# Nanobody Loops on the Surface of ParE

The surface this binder covers is part helix and part strand, with greasy side chains set among charged and polar ones. It belongs to ParE, the toxin of the type II toxin-antitoxin system parDE from Algoriphagus. The binder is a nanobody (VHH) of 121 residues.

Target sequence: MNHQVLLKPEAEIDLREIFEWYDGKMLGLGDKFLEDFYSKINQVKNFPHSYQVHYKKFRFAFLTKFPVSIHFVIEERRVAVLGIFPTAGNPANWS

Starting nanobody: QVQLVETGGGLVQPGGSLRLSCTASGYFFIIFGMNWVRQAPGKGLEWLSGISPDGSSTYYVDSVKGRFTISRDNAKNTLYLQMNSLQPDDTAVYFCARAGYVGDVGDLAYWGQGTQVTVSS

Backbone model:
Amino acid sequence: MNHQVLLKPEAEIDLREIFEWYDGKMLGLGDKFLEDFYSKINQVKNFPHSYQVHYKKFRFAFLTKFPVSIHFVIEERRVAVLGIFPTAGNPANWS
Amino acid sequence: QVQLVETGGGLVQPGGSLRLSCTASGYFFIIFGMNWVRQAPGKGLEWLSGISPDGSSTYYVDSVKGRFTISRDNAKNTLYLQMNSLQPDDTAVYFCARAGYVGDVGDLAYWGQGTQVTVSS
Repeated sequence: MNHQVLLKPEAEIDLREIFEWYDGKMLGLGDKFLEDFYSKINQVKNFPHSYQVHYKKFRFAFLTKFPVSIHFVIEERRVAVLGIFPTAGNPANWS
Repeated sequence: QVQLVETGGGLVQPGGSLRLSCTASGYFFIIFGMNWVRQAPGKGLEWLSGISPDGSSTYYVDSVKGRFTISRDNAKNTLYLQMNSLQPDDTAVYFCARAGYVGDVGDLAYWGQGTQVTVSS
């Protein structure tokens, strides 16, 4: 039973910034990042409760190939992604 | 704010071709599926075609298969509909529309203003 994935505006901005940062390092690397993101989102939407609650309602899913985490909450029949962050710091540290 | 702007409509003779464009802004275009829908005068909405976020999967209603081609250029945030062999019953306002959920093609949440296509001799 699949949950639909809603990307909150802040998380969409996060995703775009990370995509652009990787693609700026090497053309096409942003696409590889998005593949990893989609693969993890697919796991999250199928088994959202398998991710432990950490702070309040937040759950974290870590990408497999990139050092990035997806921060989400479960709402009724959907997953709301609230933020997407580098595991090792903020975007300013990627230059 | 999501904005979708269609261009490329116009008057064309039967058998002619048009290429519609839809320029997207206000969102991360490459993670959402996109669609073309039309509304003929006095008729309801008719879904025509959809395309996955990366462009790898395309879908068409039977009445336009072989005549219409959906494509997208993710570097330019632009969706296209190439329309060939146009006939008078293709006369309609054509809208682009965006899926509401990540990775989905359907469940259309955001719509453009539309562009008029008129096919008559």

Numbering runs sequentially along each chain and follows no antibody convention. The target's helices contribute E12, L15, R16, F19, L34, F37, Y38, I41 and K45 to the site, and its strands contribute Q4, V5, L6, L7 and R78.

All structures and binding effects here are computed, and none has been tested by experiment. Each step makes one mutation in a binding loop (CDR1, CDR2 or CDR3) and compares the variant with the current lead, the best design so far.

## CDR3 and CDR1 in the starting design

Q: Step 1. True or false: V to A at position 102 is predicted to cost the binder some of its binding to ParE.

A: True, some predicted binding is lost. Alanine shortens this CDR3 side chain, leaving less hydrophobic surface to bury. Neither design can be placed reliably on the target, however, so no particular contact accounts for the loss.

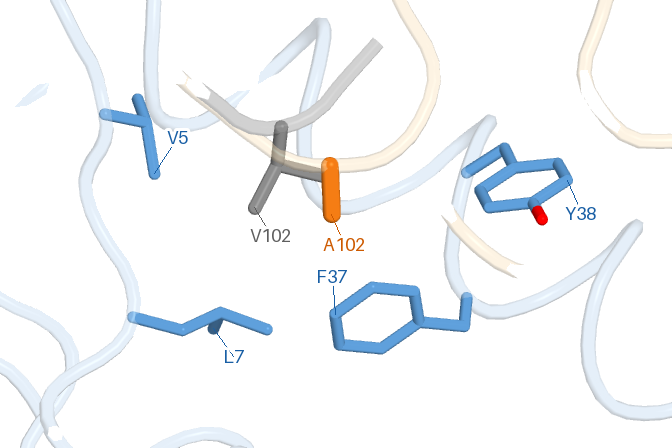
V to A at binder position 102, with the old side chain in gray, the new one in orange, and target residues V5, L7, F37 and Y38 in blue. The close-ups each come from a single predicted structure, whose polar contacts are dashed; the text follows the consensus of the predictions, so the two can differ.

Q: Step 2. Does I to R at position 31 disrupt the binder's modeled association with the target?

A: Yes, association is predicted to weaken. A compact hydrophobic residue in CDR1 becomes long, flexible and positively charged. The binding geometry is uncertain before and after, so the cause stays open.

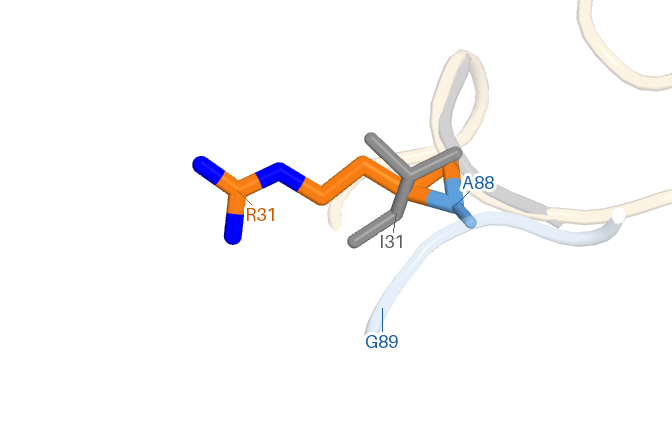
I to R at binder position 31, with the old binder laid onto the new pose and target residues A88 and G89 drawn.

Q: Step 3. What's the expected binding outcome of F to N at position 32?

A: A reduction. CDR1 trades an aromatic ring for a small polar amide, again without a dependable model of the complex to explain the result. The starting design remains the current lead.

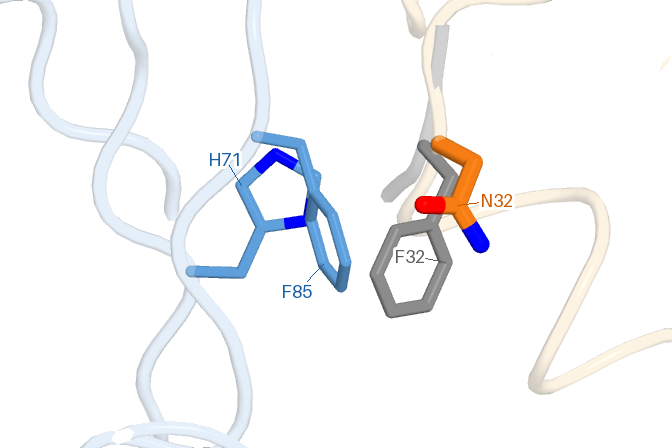
F to N at binder position 32, with the old binder overlaid on the new pose beside target residues H71 and F85.

## CDR2 and the neighboring loops

Q: Step 4. Assuming the variant with P to Q at position 53 were built, would it beat the current lead at binding ParE?

A: Most likely yes, according to the prediction. With proline here the binder has no well-defined placement, whereas the variant settles with Q53 of CDR2 against the target's Y38. Glutamine can lie along an aromatic ring and also frees the backbone from proline's constraint, and either effect may help. Q53 is carried forward.

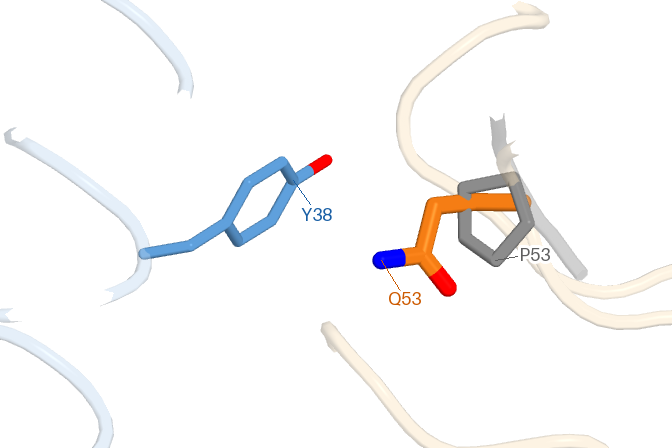
P to Q at binder position 53, shown with target residue Y38.

Q: Step 5. Quick check on Y to L at position 101: predicted gain, loss, or wash?

A: A large loss. In the current lead, Y101 of CDR3 rests on the target's strand residues Q4, V5 and L6. With leucine, the model no longer gives a trustworthy placement. Leucine is hydrophobic but lacks tyrosine's flat ring and hydroxyl, so greasiness alone seems insufficient in this design.

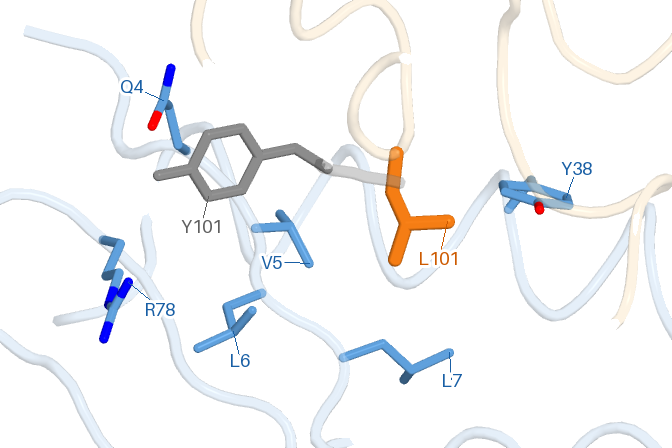
Y to L at binder position 101, shown with target residues Q4, V5, L6, L7, Y38 and R78.

Q: Step 6. Is computed binding enhanced by F to I at position 32?

A: No, it is greatly diminished. The binder's F32 lies against the target's E12, while the isoleucine variant cannot be positioned with confidence. Asparagine also falls short here, which suggests that the ring matters, perhaps for covering the glutamate's carbon chain or for shaping CDR1.

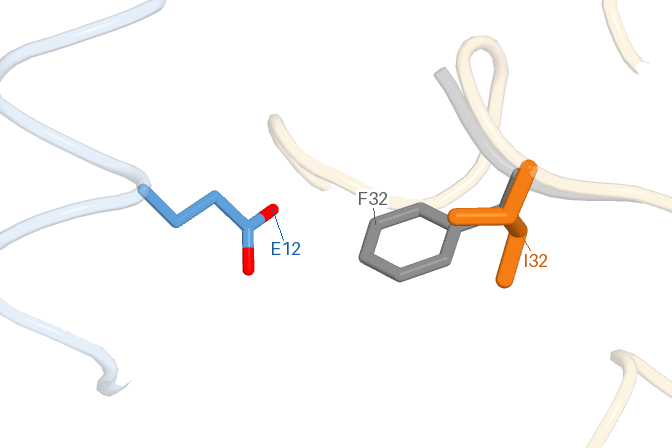
F to I at binder position 32, with the variant laid onto the earlier design's pose beside target residue E12.

Q: Step 7. True or false: Q to K at position 53 would cost the binder some of its predicted binding.

A: True, and the loss is large. The binder's Q53 touches the target's Y38, but with lysine the whole arrangement becomes uncertain. The two side chains have broadly similar reach, so a positive charge may be harder to accommodate here than a neutral amide.

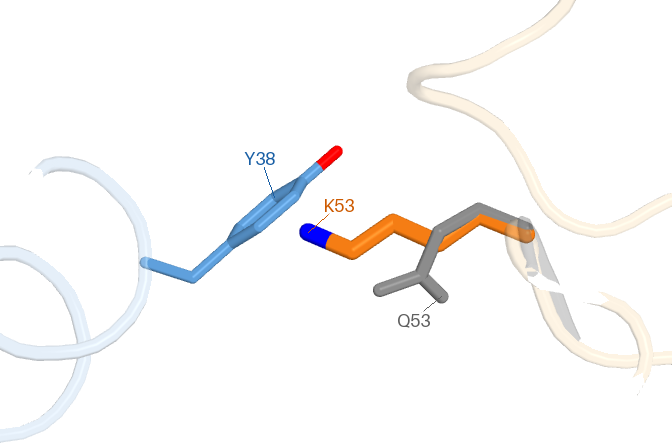
Q to K at binder position 53, with the variant overlaid on the earlier design's pose beside target residue Y38.

Q: Step 8. Does Q to F at position 53 disrupt association in the model?

A: Yes, modeled association is weaker. Phenylalanine could in principle stack on the target's Y38, where glutamine sits now, but no reliable geometry emerges to support that idea. An aromatic neighbor does not guarantee that another ring will fit.

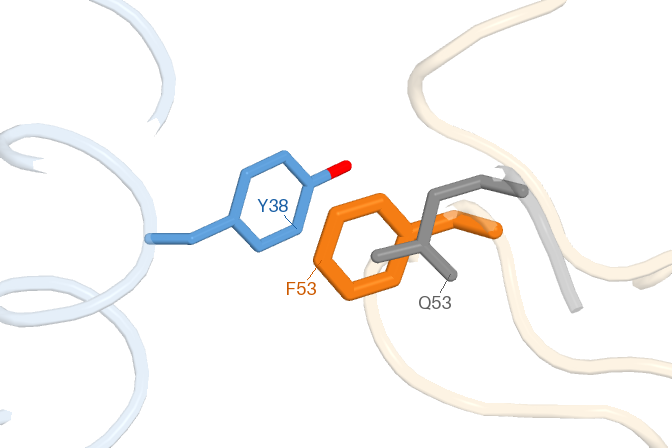
Q to F at binder position 53, shown with target residue Y38.

Q: Step 9. What's the predicted binding outcome of Y to Q at position 101?

A: A large reduction. Tyrosine spans the target's Q4, V5 and L6, whereas the glutamine variant has no settled position on ParE. A flexible polar side chain may cover this stretch of strand poorly.

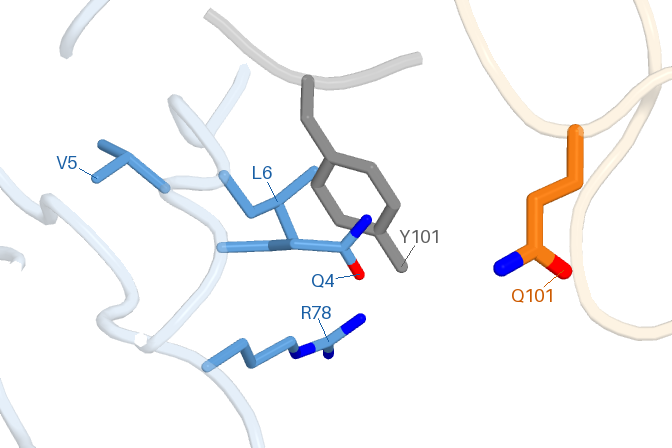
Y to Q at binder position 101, with the variant laid onto the earlier design's pose and target residues Q4, V5, L6 and R78 drawn.

Q: Step 10. If the variant with Q to I at position 53 were built, would it outdo the current lead?

A: Probably not; its predicted binding falls short. Glutamine's contact with the target's Y38 gives way to a complex too uncertain to read. Both hydrophobic replacements trail glutamine, as does lysine, hinting that a neutral, flexible, polar residue suits this spot. Q53 stays.

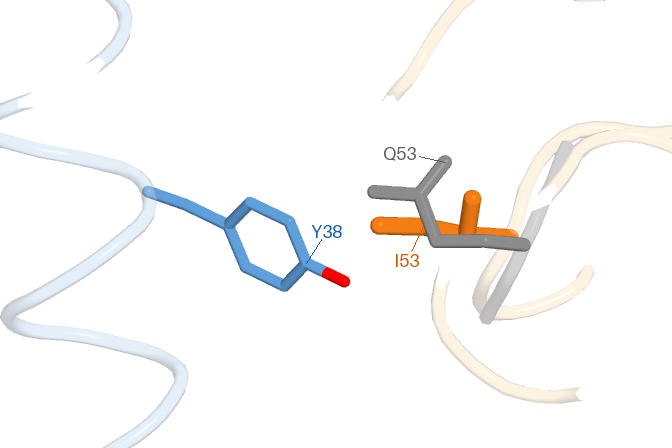
Q to I at binder position 53, shown with target residue Y38.

## CDR3 along the target's strand

Q: Step 11. Quick check on V to I at position 102: gain, loss, or wash?

A: A predicted gain. Valine forms a backbone-to-backbone hydrogen bond with the target's V5 and nestles against its V5, L7 and Y38. Isoleucine keeps the bond and the strand contacts, and in this model meets the target's F37 and I41 in place of Y38.

Its extra carbon probably fills the hydrophobic space between strand and helix more fully. The gain comes even though the binder's D104 loses a hydrogen bond to the target's Q4. I102 joins Q53 in the current lead.

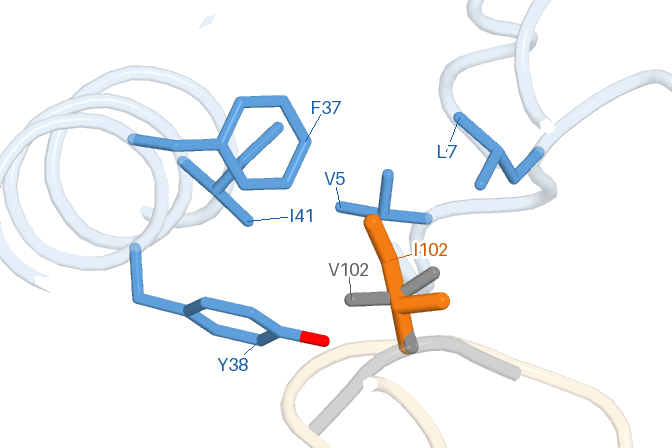
V to I at binder position 102, shown with target residues V5, L7, F37, Y38 and I41.

Q: Step 12. Is binding expected to be enhanced by G to E at position 100?

A: Yes, enhanced. Both glycine and glutamate only graze the target's L6, so the contacts do not explain the change. One possibility is that replacing a very flexible glycine steadies CDR3. E100 is carried forward.

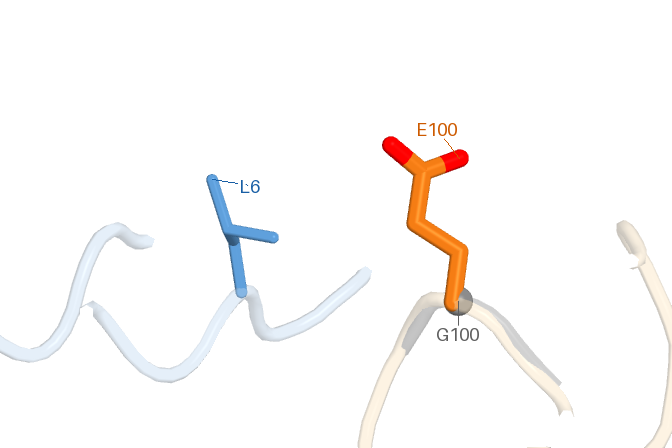
G to E at binder position 100, shown with target residue L6.

Q: Step 13. True or false: Y to V at position 101 would cost the binder some of its modeled binding.

A: False; predicted binding stays about the same. Valine touches the target's Q4, V5 and L6 as tyrosine does, and the binder's E100 now leans on that same L6. Elsewhere, binder I102 loses contact with target I41, binder D104 loses a salt bridge to target K45, and binder D107 loses a hydrogen bond to target Q4.

A ring thus appears dispensable in this design, perhaps because valine favors an extended backbone. Leucine in step 5 is no direct comparison, since that variant lacks E100 and I102. The current lead keeps Y101.

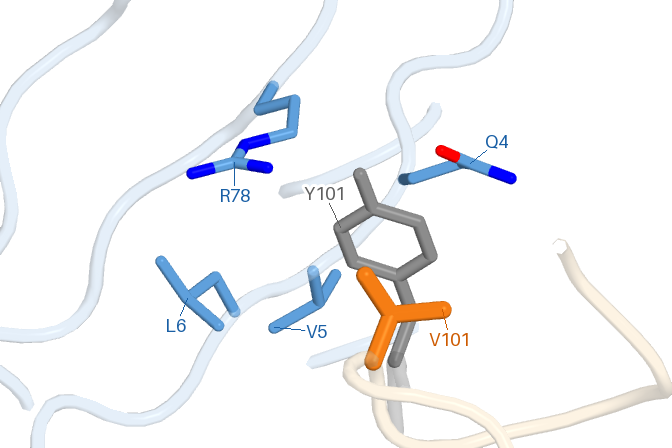
Y to V at binder position 101, shown with target residues Q4, V5, L6 and R78.

Q: Step 14. Does Y to E at position 101 disrupt the binder's association with ParE?

A: Yes, association is computed to weaken. Glutamate retains tyrosine's contacts with the target's Q4, V5 and L6 and adds a salt bridge to its R78, while binder E100 settles against target L6. The links from binder D104 to target K45 and from binder D107 to target Q4 disappear.

Valine loses those links too without an overall penalty, so they are unlikely to be the whole explanation. Drawing a charged group partly out of water may cost more than the new salt bridge repays.

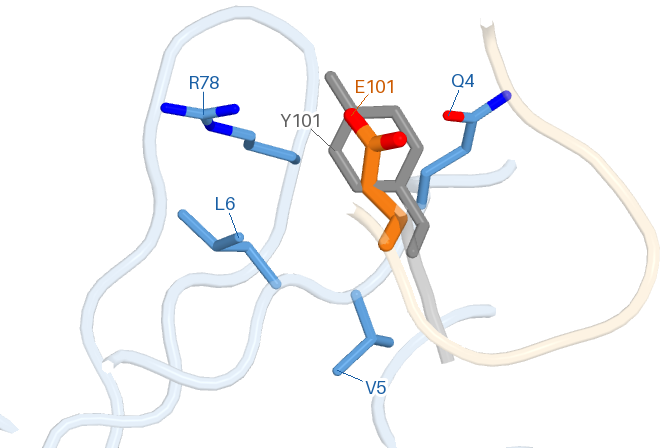
Y to E at binder position 101, shown with target residues Q4, V5, L6 and R78.

Q: Step 15. What's the binding outcome of Y to Q at position 101, now that the binder carries E100 and I102?

A: A predicted reduction. Glutamine keeps the contact with the target's Q4 but gives up V5 and L6. The binder's D104 and D107 again lose their links to the target's K45 and Q4. Glutamine trails tyrosine in both backgrounds, and this model points to poorer coverage of the strand as a possible reason.

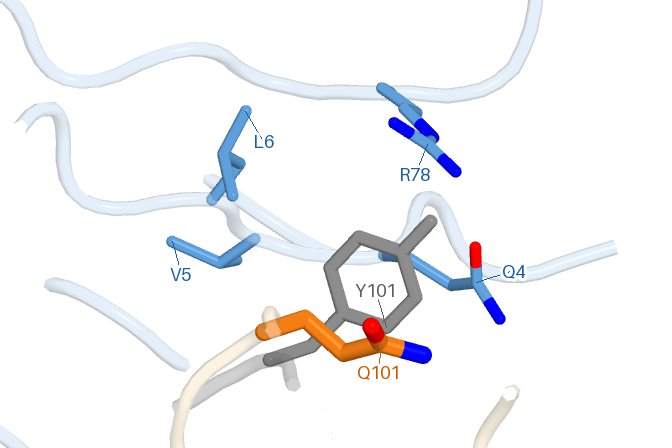
Y to Q at binder position 101, shown with target residues Q4, V5, L6 and R78.

## CDR1 against the target's helices

Q: Step 16. Assuming the variant with F to I at position 28 were built, would it beat the current lead at binding?

A: Probably not; it is predicted to fall far short. The binder's F28 lies across the target's E12, L15, R16 and F19, and its backbone hydrogen-bonds to E12. Isoleucine keeps L15, R16 and F19 and reaches the target's L34, but lets go of E12 entirely. Nearby, binder I30 leaves target F19, and binder I31 leaves target L15 and L34.

New polar links appear: hydrogen bonds from the backbone of binder G26 to target R16 and from binder Q53 to target Y38, and a salt bridge from binder R98 to target E12. They apparently cannot compensate, which suggests that the ring helps seat the loop's hydrophobic residues together. F28 stays.

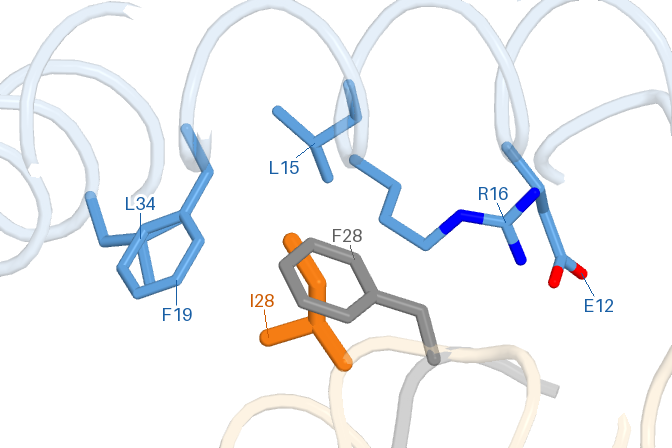
F to I at binder position 28, shown with target residues E12, L15, R16, F19 and L34.

## The whole interface

The best design overall is the lead from step 12, combining P to Q at position 53, G to E at position 100 and V to I at position 102. It ranks far above the start in predicted binding, and its interface is modeled with moderate confidence.

Final nanobody: QVQLVETGGGLVQPGGSLRLSCTASGYFFIIFGMNWVRQAPGKGLEWLSGISQDGSSTYYVDSVKGRFTISRDNAKNTLYLQMNSLQPDDTAVYFCARAEYIGDVGDLAYWGQGTQVTVSS

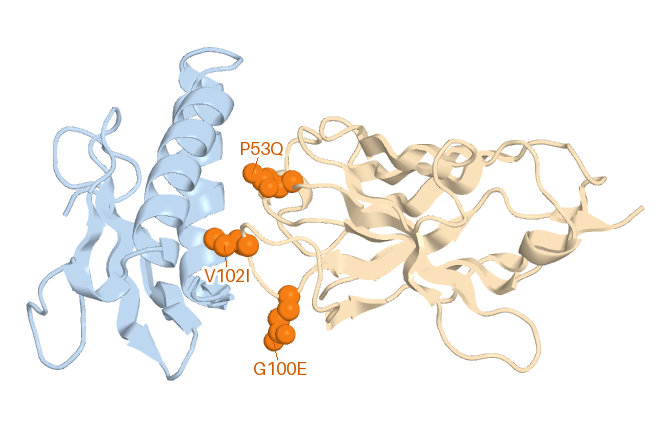
The whole final complex, with the target in pale blue, the binder in pale orange and the side chains that differ from the start as orange spheres.

On the target's helices, the predictions favor a hydrophobic CDR1. Phenylalanine is preferred at binder positions 28 and 32, while I30 and I31 cover the patch formed by the target's L15, F19, L34 and Y38. In CDR2, neutral glutamine at position 53 is the best partner tried for the target's Y38.

Along the strand, they favor isoleucine at binder position 102, with its backbone paired to the target's V5 and its side chain tucked between strand and helix. Position 101 suits tyrosine, or valine in the final background, and position 100 does better with glutamate than glycine. The binder's G103 backbone and D104 engage the target's K45, and its D107 engages the target's Q4, although the aspartate links can be lost with little net change.

The predictions argue against shrinking binder position 102, replacing the CDR1 rings with smaller side chains, or putting arginine at 31. They also disfavor proline, lysine or bulky hydrophobic residues at 53, and glutamine, glutamate or (in the one background tried) leucine at 101. Across this surface, they tend to favor well-fitted hydrophobic packing over additional hydrogen bonds and salt bridges.